# Tuning a nanobody against a Methylobacterium DUF6894 protein

The target is a DUF6894 domain-containing protein from Methylobacterium, and the sequence used may represent just one domain of it. The site spans a helical face, nearby strand residues and a long loop, combining a hydrophobic patch with several acidic side chains. All structures and binding effects described here are inferred by computation, not measured.

Target sequence: MPRFFFSVHNGRSELDTEGTELTSHHAARLAAVHMAGELLRDEAYQPMHGDAWRLEVLDETSRLVCCVEVNVSEPGTDR

Starting nanobody sequence: DVQLQASGGGSVQAGGSLRLSCVASQNLSSLLFMGWYRQVPGSQRERVALIMSKFIRYAGSVEGRFTISRDNAKNSIYLQMNNLKPEDSAVYYCRAYNEEAYWGQGTQVTVSS

Co-folded model of the target and the binder:
């Protein structure tokens, strides 16, 4: 089965060097959404205004499969 | 399909320690994330600790007292619970995710004053 690496970037990078076997790239993209959802339940990953974090999924050749970026914006803070 | 077997619950005095274990029926390297949840009767299930690959997170109420770890050779994750308090009393469940979510049966933890 293909192996995917789920790395989190939230002020600093936490890289996944072990990886997880999943059935397909589609399964990896769905898993990324589920993982991001679990992270959002964590107080440290509930972004405040101006804070953002992202979850990047790479395959075994280090190609980007999926990126989930989470931002919170407040009205009237454009630019 | 993933089957999870949780154990290690029991009764303990406040300030004491317990170690919960959860054995998975699959290789842990095929599980995206695993964690511990707890539930008091009449309340929703609360996330206690989560491990995703190398990424570990704890509920604020247990940070510094509880430690999640895994042993891939034994297909197991553990929750070391130190300095237990009466409010830690609950049924503890392990959970795993690999394209679907899987739950273990609960193990009761009771902390008396």
């Amino acid at each position: 089965m293909p192996r995917f690496f789920f790395s989190v970037h939230n002020g600093r990078s936490e890289l996944d060097t072990e990886g997880t076997e999943l059935t397909s790239h589609h399964a990896a993209r769905l898993a990324a959404v589920h993982m991001a959802g679990e992270l959002l339940r964590d107080e440290a990953y509930q972004p405040m205004h101006g804070d953002a974090w992202r979850l990047e999924v790479l395959d075994e050749t280090s190609r980007l499969v999926c990126c989930v970026e989470v931002n919170v914006s407040e009205p009237g803070t454009d630019r | 399909d993933v089957q999870l077997q949780a154990s290690g619950g029991g009764s303990v005095q406040a300030g004491g320690s317990l170690r919960l274990s959860c054995v998975a029926s699959q290789n842990l390297s095929s599980l995206l994330f695993m964690g511990w949840y707890r539930q008091v009767p009449g309340s929703q299930r609360e996330r206690v600790a989560l491990i995703m690959s190398k990424f570990i997170r704890y509920a604020g109420s247990v940070e510094g007292r509880f430690t999640i770890s895994r042993d891939n050779a034994k297909n197991s994750i553990y929750l070391q619970m130190n300095n237990l308090k009466p409010e830690d009393s609950a049924v503890y469940y392990c959970r795993a995710y690999n394209e679907e979510a899987y739950w273990g049966q609960g193990t009761q933890v009771t902390v008396s004053s």

Numbering runs sequentially along each chain, with no antibody scheme. At the start, the binder's L32, F33 and M52 gather around target M35, while its R47 and R95 form salt bridges with target E38. Each trial mutates the running best and is compared with it.

## The three CDRs around the site

Trial 1, S53N in CDR2, ranks about level with the starting design, which remains the running best. Asparagine hydrogen-bonds to target D16 just as serine does, so a slightly larger polar group seems to serve equally well.

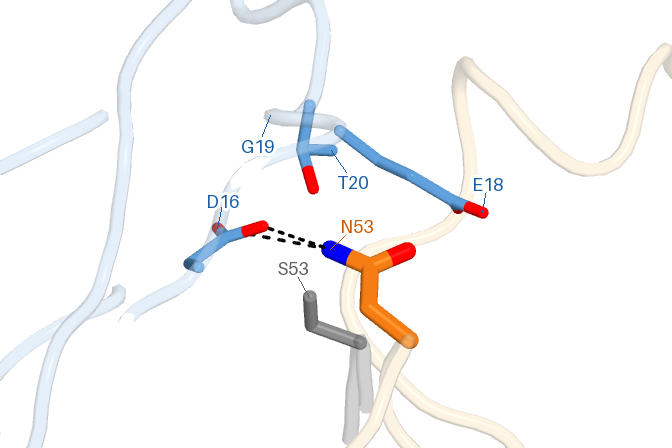
S53N near target D16, E18 and T20, with the old side chain gray, the new one orange and target residues blue. Each close-up shows one of several predicted models, with close polar atoms joined by dashes; only those that persist from model to model count as bonds in the text.

Trial 2, S30T/A101D, comes out ahead in the prediction and becomes the running best. Position 30 in CDR1 only grazes target T20 and E21 with either side chain, and position 101 in CDR3 has no stable partner before or after. The contacts neither explain the gain nor show which mutation supplies it.

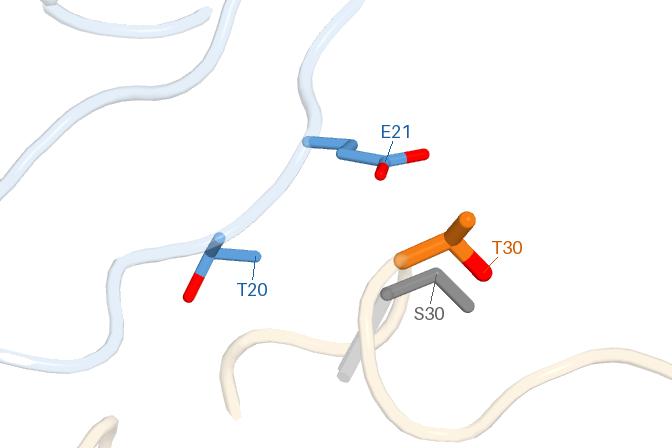
S30T beside target T20 and E21.

In trial 3, L50H/E99L, predicted affinity is lower, and both mutations are dropped. In CDR2, histidine gives up the packing of L50 against target E38. In CDR3, leucine still touches target A27 but cannot form the glutamate's hydrogen bond to target T23. The binder's F33 also loses contact with target H34 and M35, so there are several possible causes.

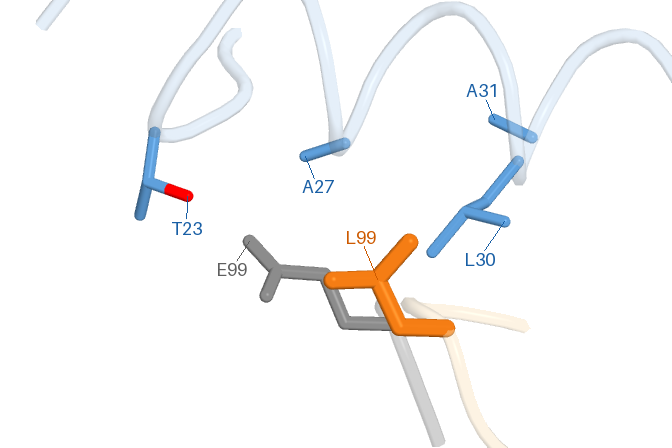
E99L near target T23, A27, L30 and A31.

Trial 4, R57K/Y97L, ranks much the same, leaving the running best in place. The pose shifts, and position 57 in CDR2 trades a salt bridge with target E43 for one with E14. Leucine at 97 in CDR3 lies against target H34 and M35, without the tyrosine's hydrogen bond to H34. The gains and losses may roughly cancel.

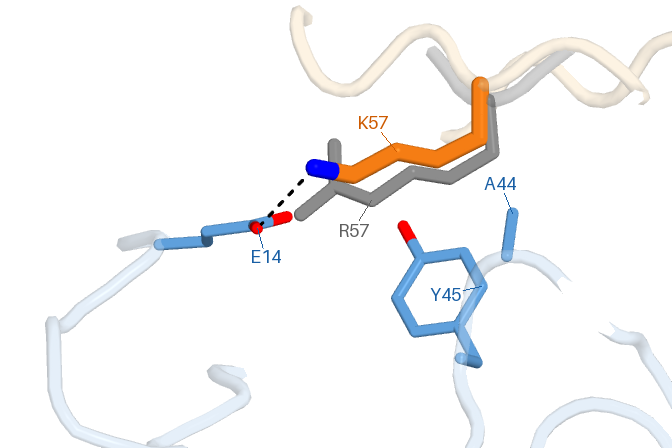
R57K near target E14, A44 and Y45, with the old binder laid onto the new pose.

## The target's strand, loop and helix

For trial 5, M52Y/F55R in CDR2, predicted affinity is essentially unchanged, and neither mutation is kept. Tyrosine preserves the methionine's packing on target M35 and L39. Arginine gives up the phenylalanine's contacts with target V8 and M35 but hydrogen-bonds to the target backbone at F6 and E14, apparently an even exchange overall.

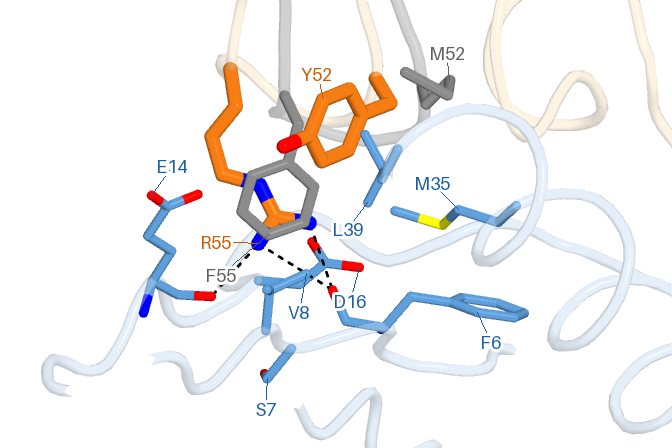
M52Y/F55R among target F6, V8, E14, M35 and L39.

Trial 6, T30V/Y97F, ranks worse and is set aside. Each mutation removes a hydroxyl. F97 still rests on target H34 but loses the hydrogen bond, while V30 touches target M1. Nearby, the backbone hydrogen bond between binder S29 and target E21 disappears, as does the salt bridge from framework R70 to target E18. Since trial 4 tolerates losing the hydroxyl at 97, disturbance around CDR1 is a plausible cause, though it is not isolated.

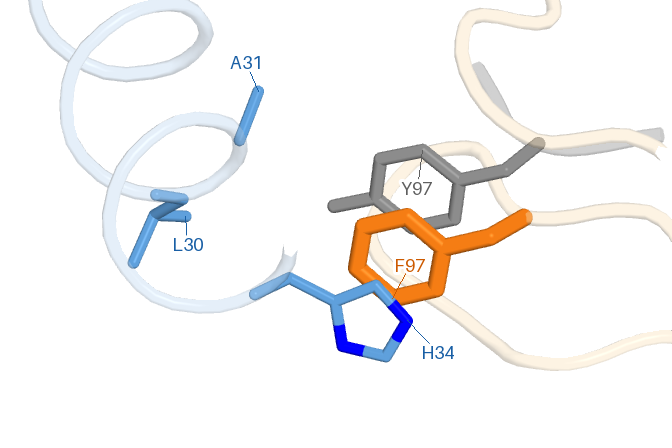
Y97F beside target L30, A31 and H34.

Trial 7, E99K, makes no appreciable difference to the ranking, so E99 stays. The charge reversal removes this residue's contacts with target T23 and A27, including the hydrogen bond. Those contacts therefore seem dispensable, which casts suspicion on L50H in trial 3.

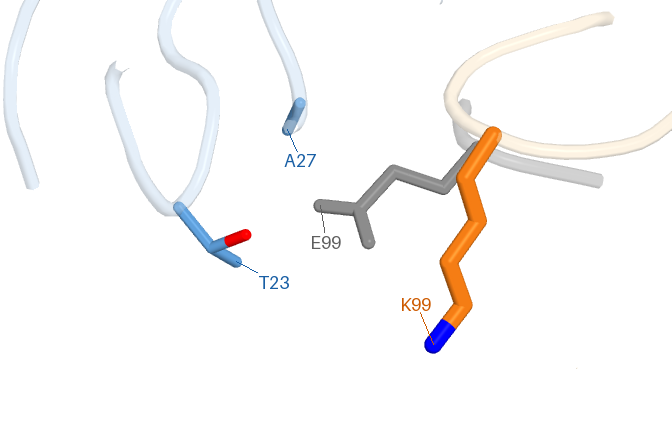
E99K near target T23 and A27.

Trial 8, S53Y, is expected to reduce affinity sharply and is rejected. Serine hydrogen-bonds to target D16 and sits against target M35, whereas the tyrosine variant yields no reliable binding pose. With asparagine tolerated, the likely reading is that this spot has room for a modest polar group but not an aromatic ring.

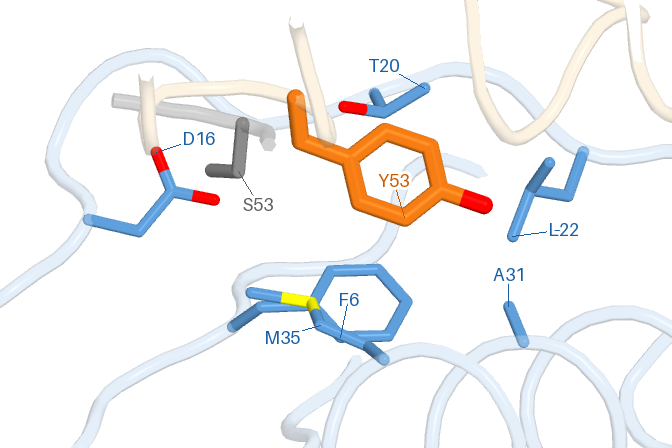
S53Y among target F6, D16, T20, A31 and M35.

## CDR2 and its CDR1 neighbors

Trial 9, M52Y/F55H, ranks better, and both mutations enter the running best. Y52 keeps the packing on target M35 and L39, reaches V8 and hydrogen-bonds to E14. H55 leaves target V8 and M35 to lie along E14 and L15, hydrogen-bonding to the L15 backbone.

This design differs from trial 5 only at position 55, so histidine is favored over arginine alongside Y52. Its compact polar ring may fit the target loop while letting the tyrosine reach E14.

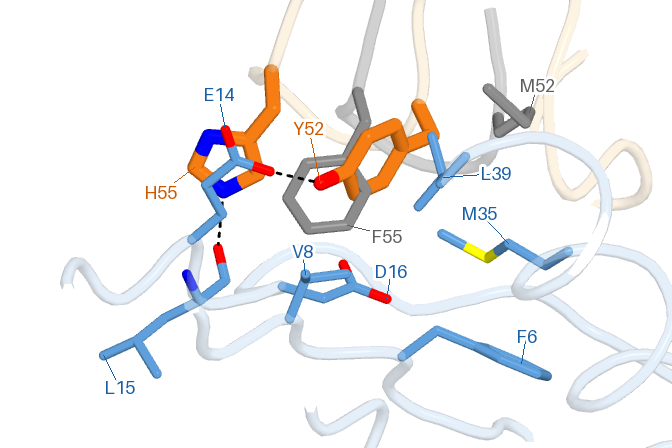
M52Y/F55H among target V8, E14, L15, M35 and L39.

Trial 10, K54D in CDR2, comes out neither ahead nor behind, and K54 is retained. Lysine lies against target E18, while aspartate only brushes L15 and E18. Reversing a charge beside a glutamate might seem costly, but the lysine forms no salt bridge, and this position appears to contribute little.

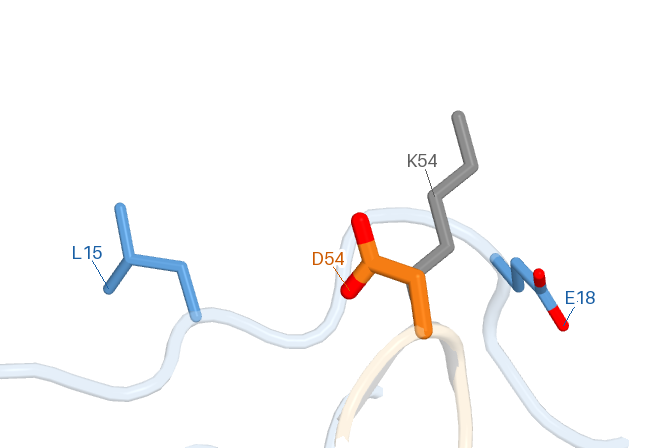
K54D near target L15 and E18.

With trial 11, Y52K/R57W, predicted affinity is far lower, and the pair is discarded. K52 forms a salt bridge with target D16 but loses the tyrosine's contacts with V8, E14 and L39, and binder S53 no longer bonds to D16. Tryptophan touches target L39 but cannot replace the arginine's salt bridges to E14 and D42. One new ion pair apparently does not repay these combined losses.

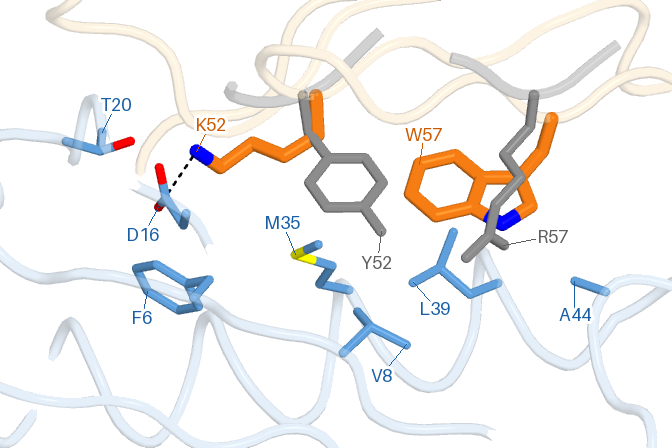
Y52K/R57W among target V8, D16, M35, L39 and A44.

Trial 12, F33K/H55V, falls far behind in the prediction and is not kept. In CDR1, F33 covers target H34, M35 and E38, whereas lysine engages only E38, through packing and a salt bridge. Valine at 55 loses the hydrogen bond to the target's L15 backbone, and binder Y52 parts from target V8 and E14. Both helix packing and loop bonding suffer, and either could account for the drop.

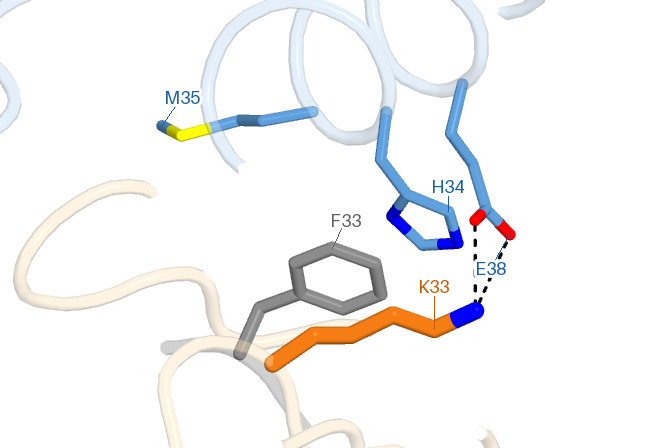
F33K beside target H34, M35 and E38.

Trial 13, T30S/Y52F, ranks much worse, so the running best stands. Position 30 remains in glancing contact with target T20 and E21. Without the hydroxyl, F52 cannot bond to target E14, and it packs on F6 and M35 instead of V8, M35 and L39. Binder R57 also loses its salt bridge to target D42. The hydroxyl may hold the ring in position, but T30S reverses part of trial 2 and could share responsibility.

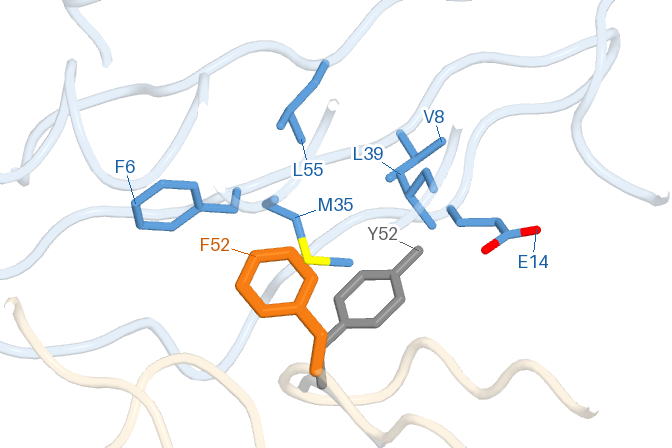
Y52F among target F6, V8, E14, M35 and L39.

Trial 14, L31I in CDR1, is expected to enhance affinity and becomes the running best. Either side chain only skims target T20, so direct contact does not explain the result. Elsewhere, binder D101 gains a hydrogen bond to target H34 and binder E99 reaches target L22, while CDR2 sheds some packing. Isoleucine, which branches closer to the backbone, may subtly reshape CDR1 and change how the nanobody sits.

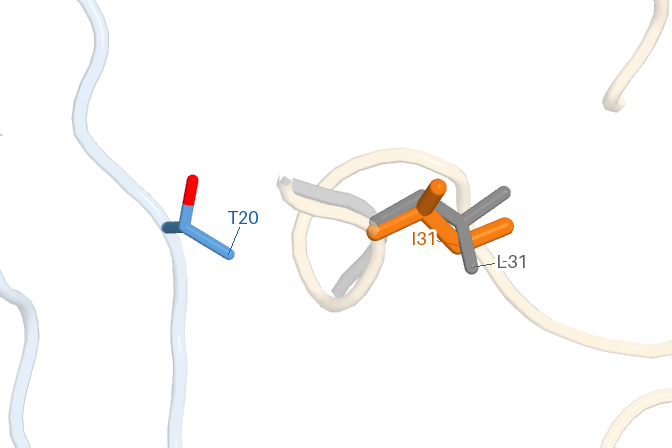
L31I next to target T20.

Trial 15, S53A/H55R, ranks far worse, and neither mutation is carried forward. Alanine has no hydroxyl to offer target D16. Arginine gains a salt bridge with target E14 but loses the histidine's packing and backbone hydrogen bond at L15. Trials 5 and 9 already favor histidine over arginine, so the drop cannot be assigned to S53A alone.

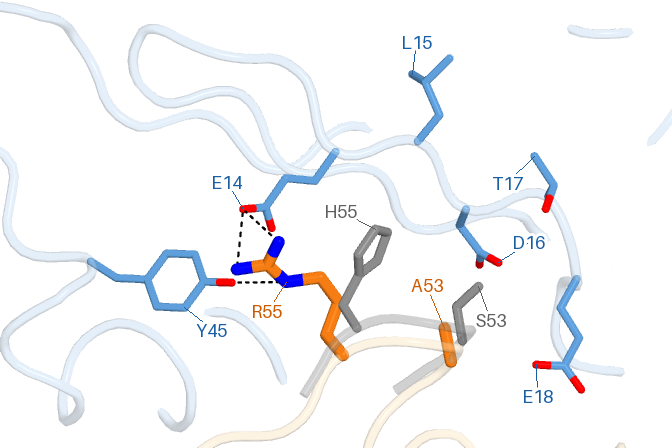
S53A/H55R along target E14, L15, D16 and E18.

In trial 16, L32N/R57H, predicted affinity is much lower, and the running best is unchanged. L32 in CDR1 nestles among target F6, T20, A31 and M35, while the polar asparagine touches only A31. Histidine at 57 rests on target Y45 without the arginine's salt bridges to E14 and D42. Lost hydrophobic packing and lost charge pairing may both contribute.

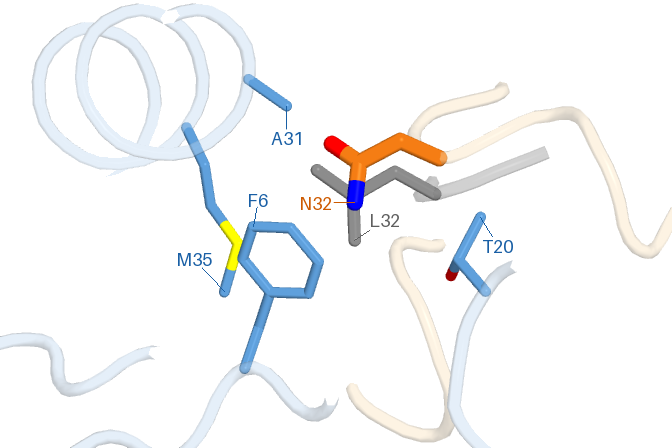
L32N among target F6, T20, A31 and M35.

## The interface as a whole

The best design overall comes from trial 14 and carries S30T/L31I/M52Y/F55H/A101D. It ranks far better than the start, and its interface is predicted with confidence.

Final nanobody sequence: DVQLQASGGGSVQAGGSLRLSCVASQNLSTILFMGWYRQVPGSQRERVALIYSKHIRYAGSVEGRFTISRDNAKNSIYLQMNNLKPEDSAVYYCRAYNEEDYWGQGTQVTVSS

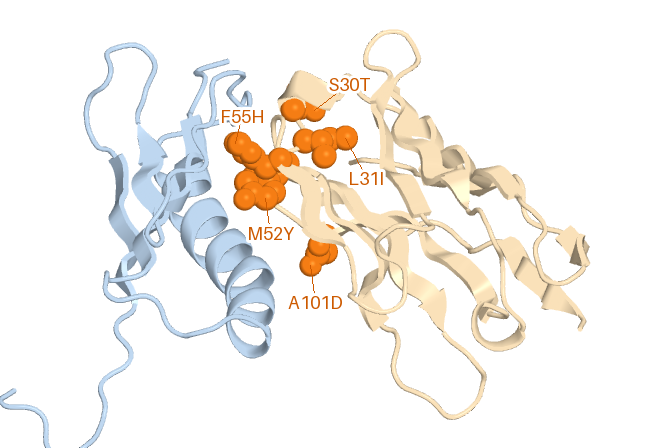
The final complex, with the target pale blue, the binder pale orange and the side chains that differ from the start as orange spheres.

The predictions favor hydrophobic side chains on the patch around target M35, supplied by binder L32 and F33, with L50 packing against target E38. Along the target's acidic loop, they favor well-fitted hydrogen bonding: tyrosine at binder position 52 for E14, a small polar residue at 53 for D16, and histidine at 55 for the L15 backbone. Positive charge seems to suit position 57, near target E14 and D42. Binder R47, R70 and R95 also pair with target acids, although no trial mutates them.

At the margins, the predictions favor I31 and the T30/D101 pair, while binder positions 54 and 99 tolerate charge reversal. They argue most directly against a bulky ring at 53. Paired mutations also caution against polar replacements at 32, 33 or 50, removing the hydrogen-bonding groups at 52, 53 or 55, and giving up established packing for a new salt bridge.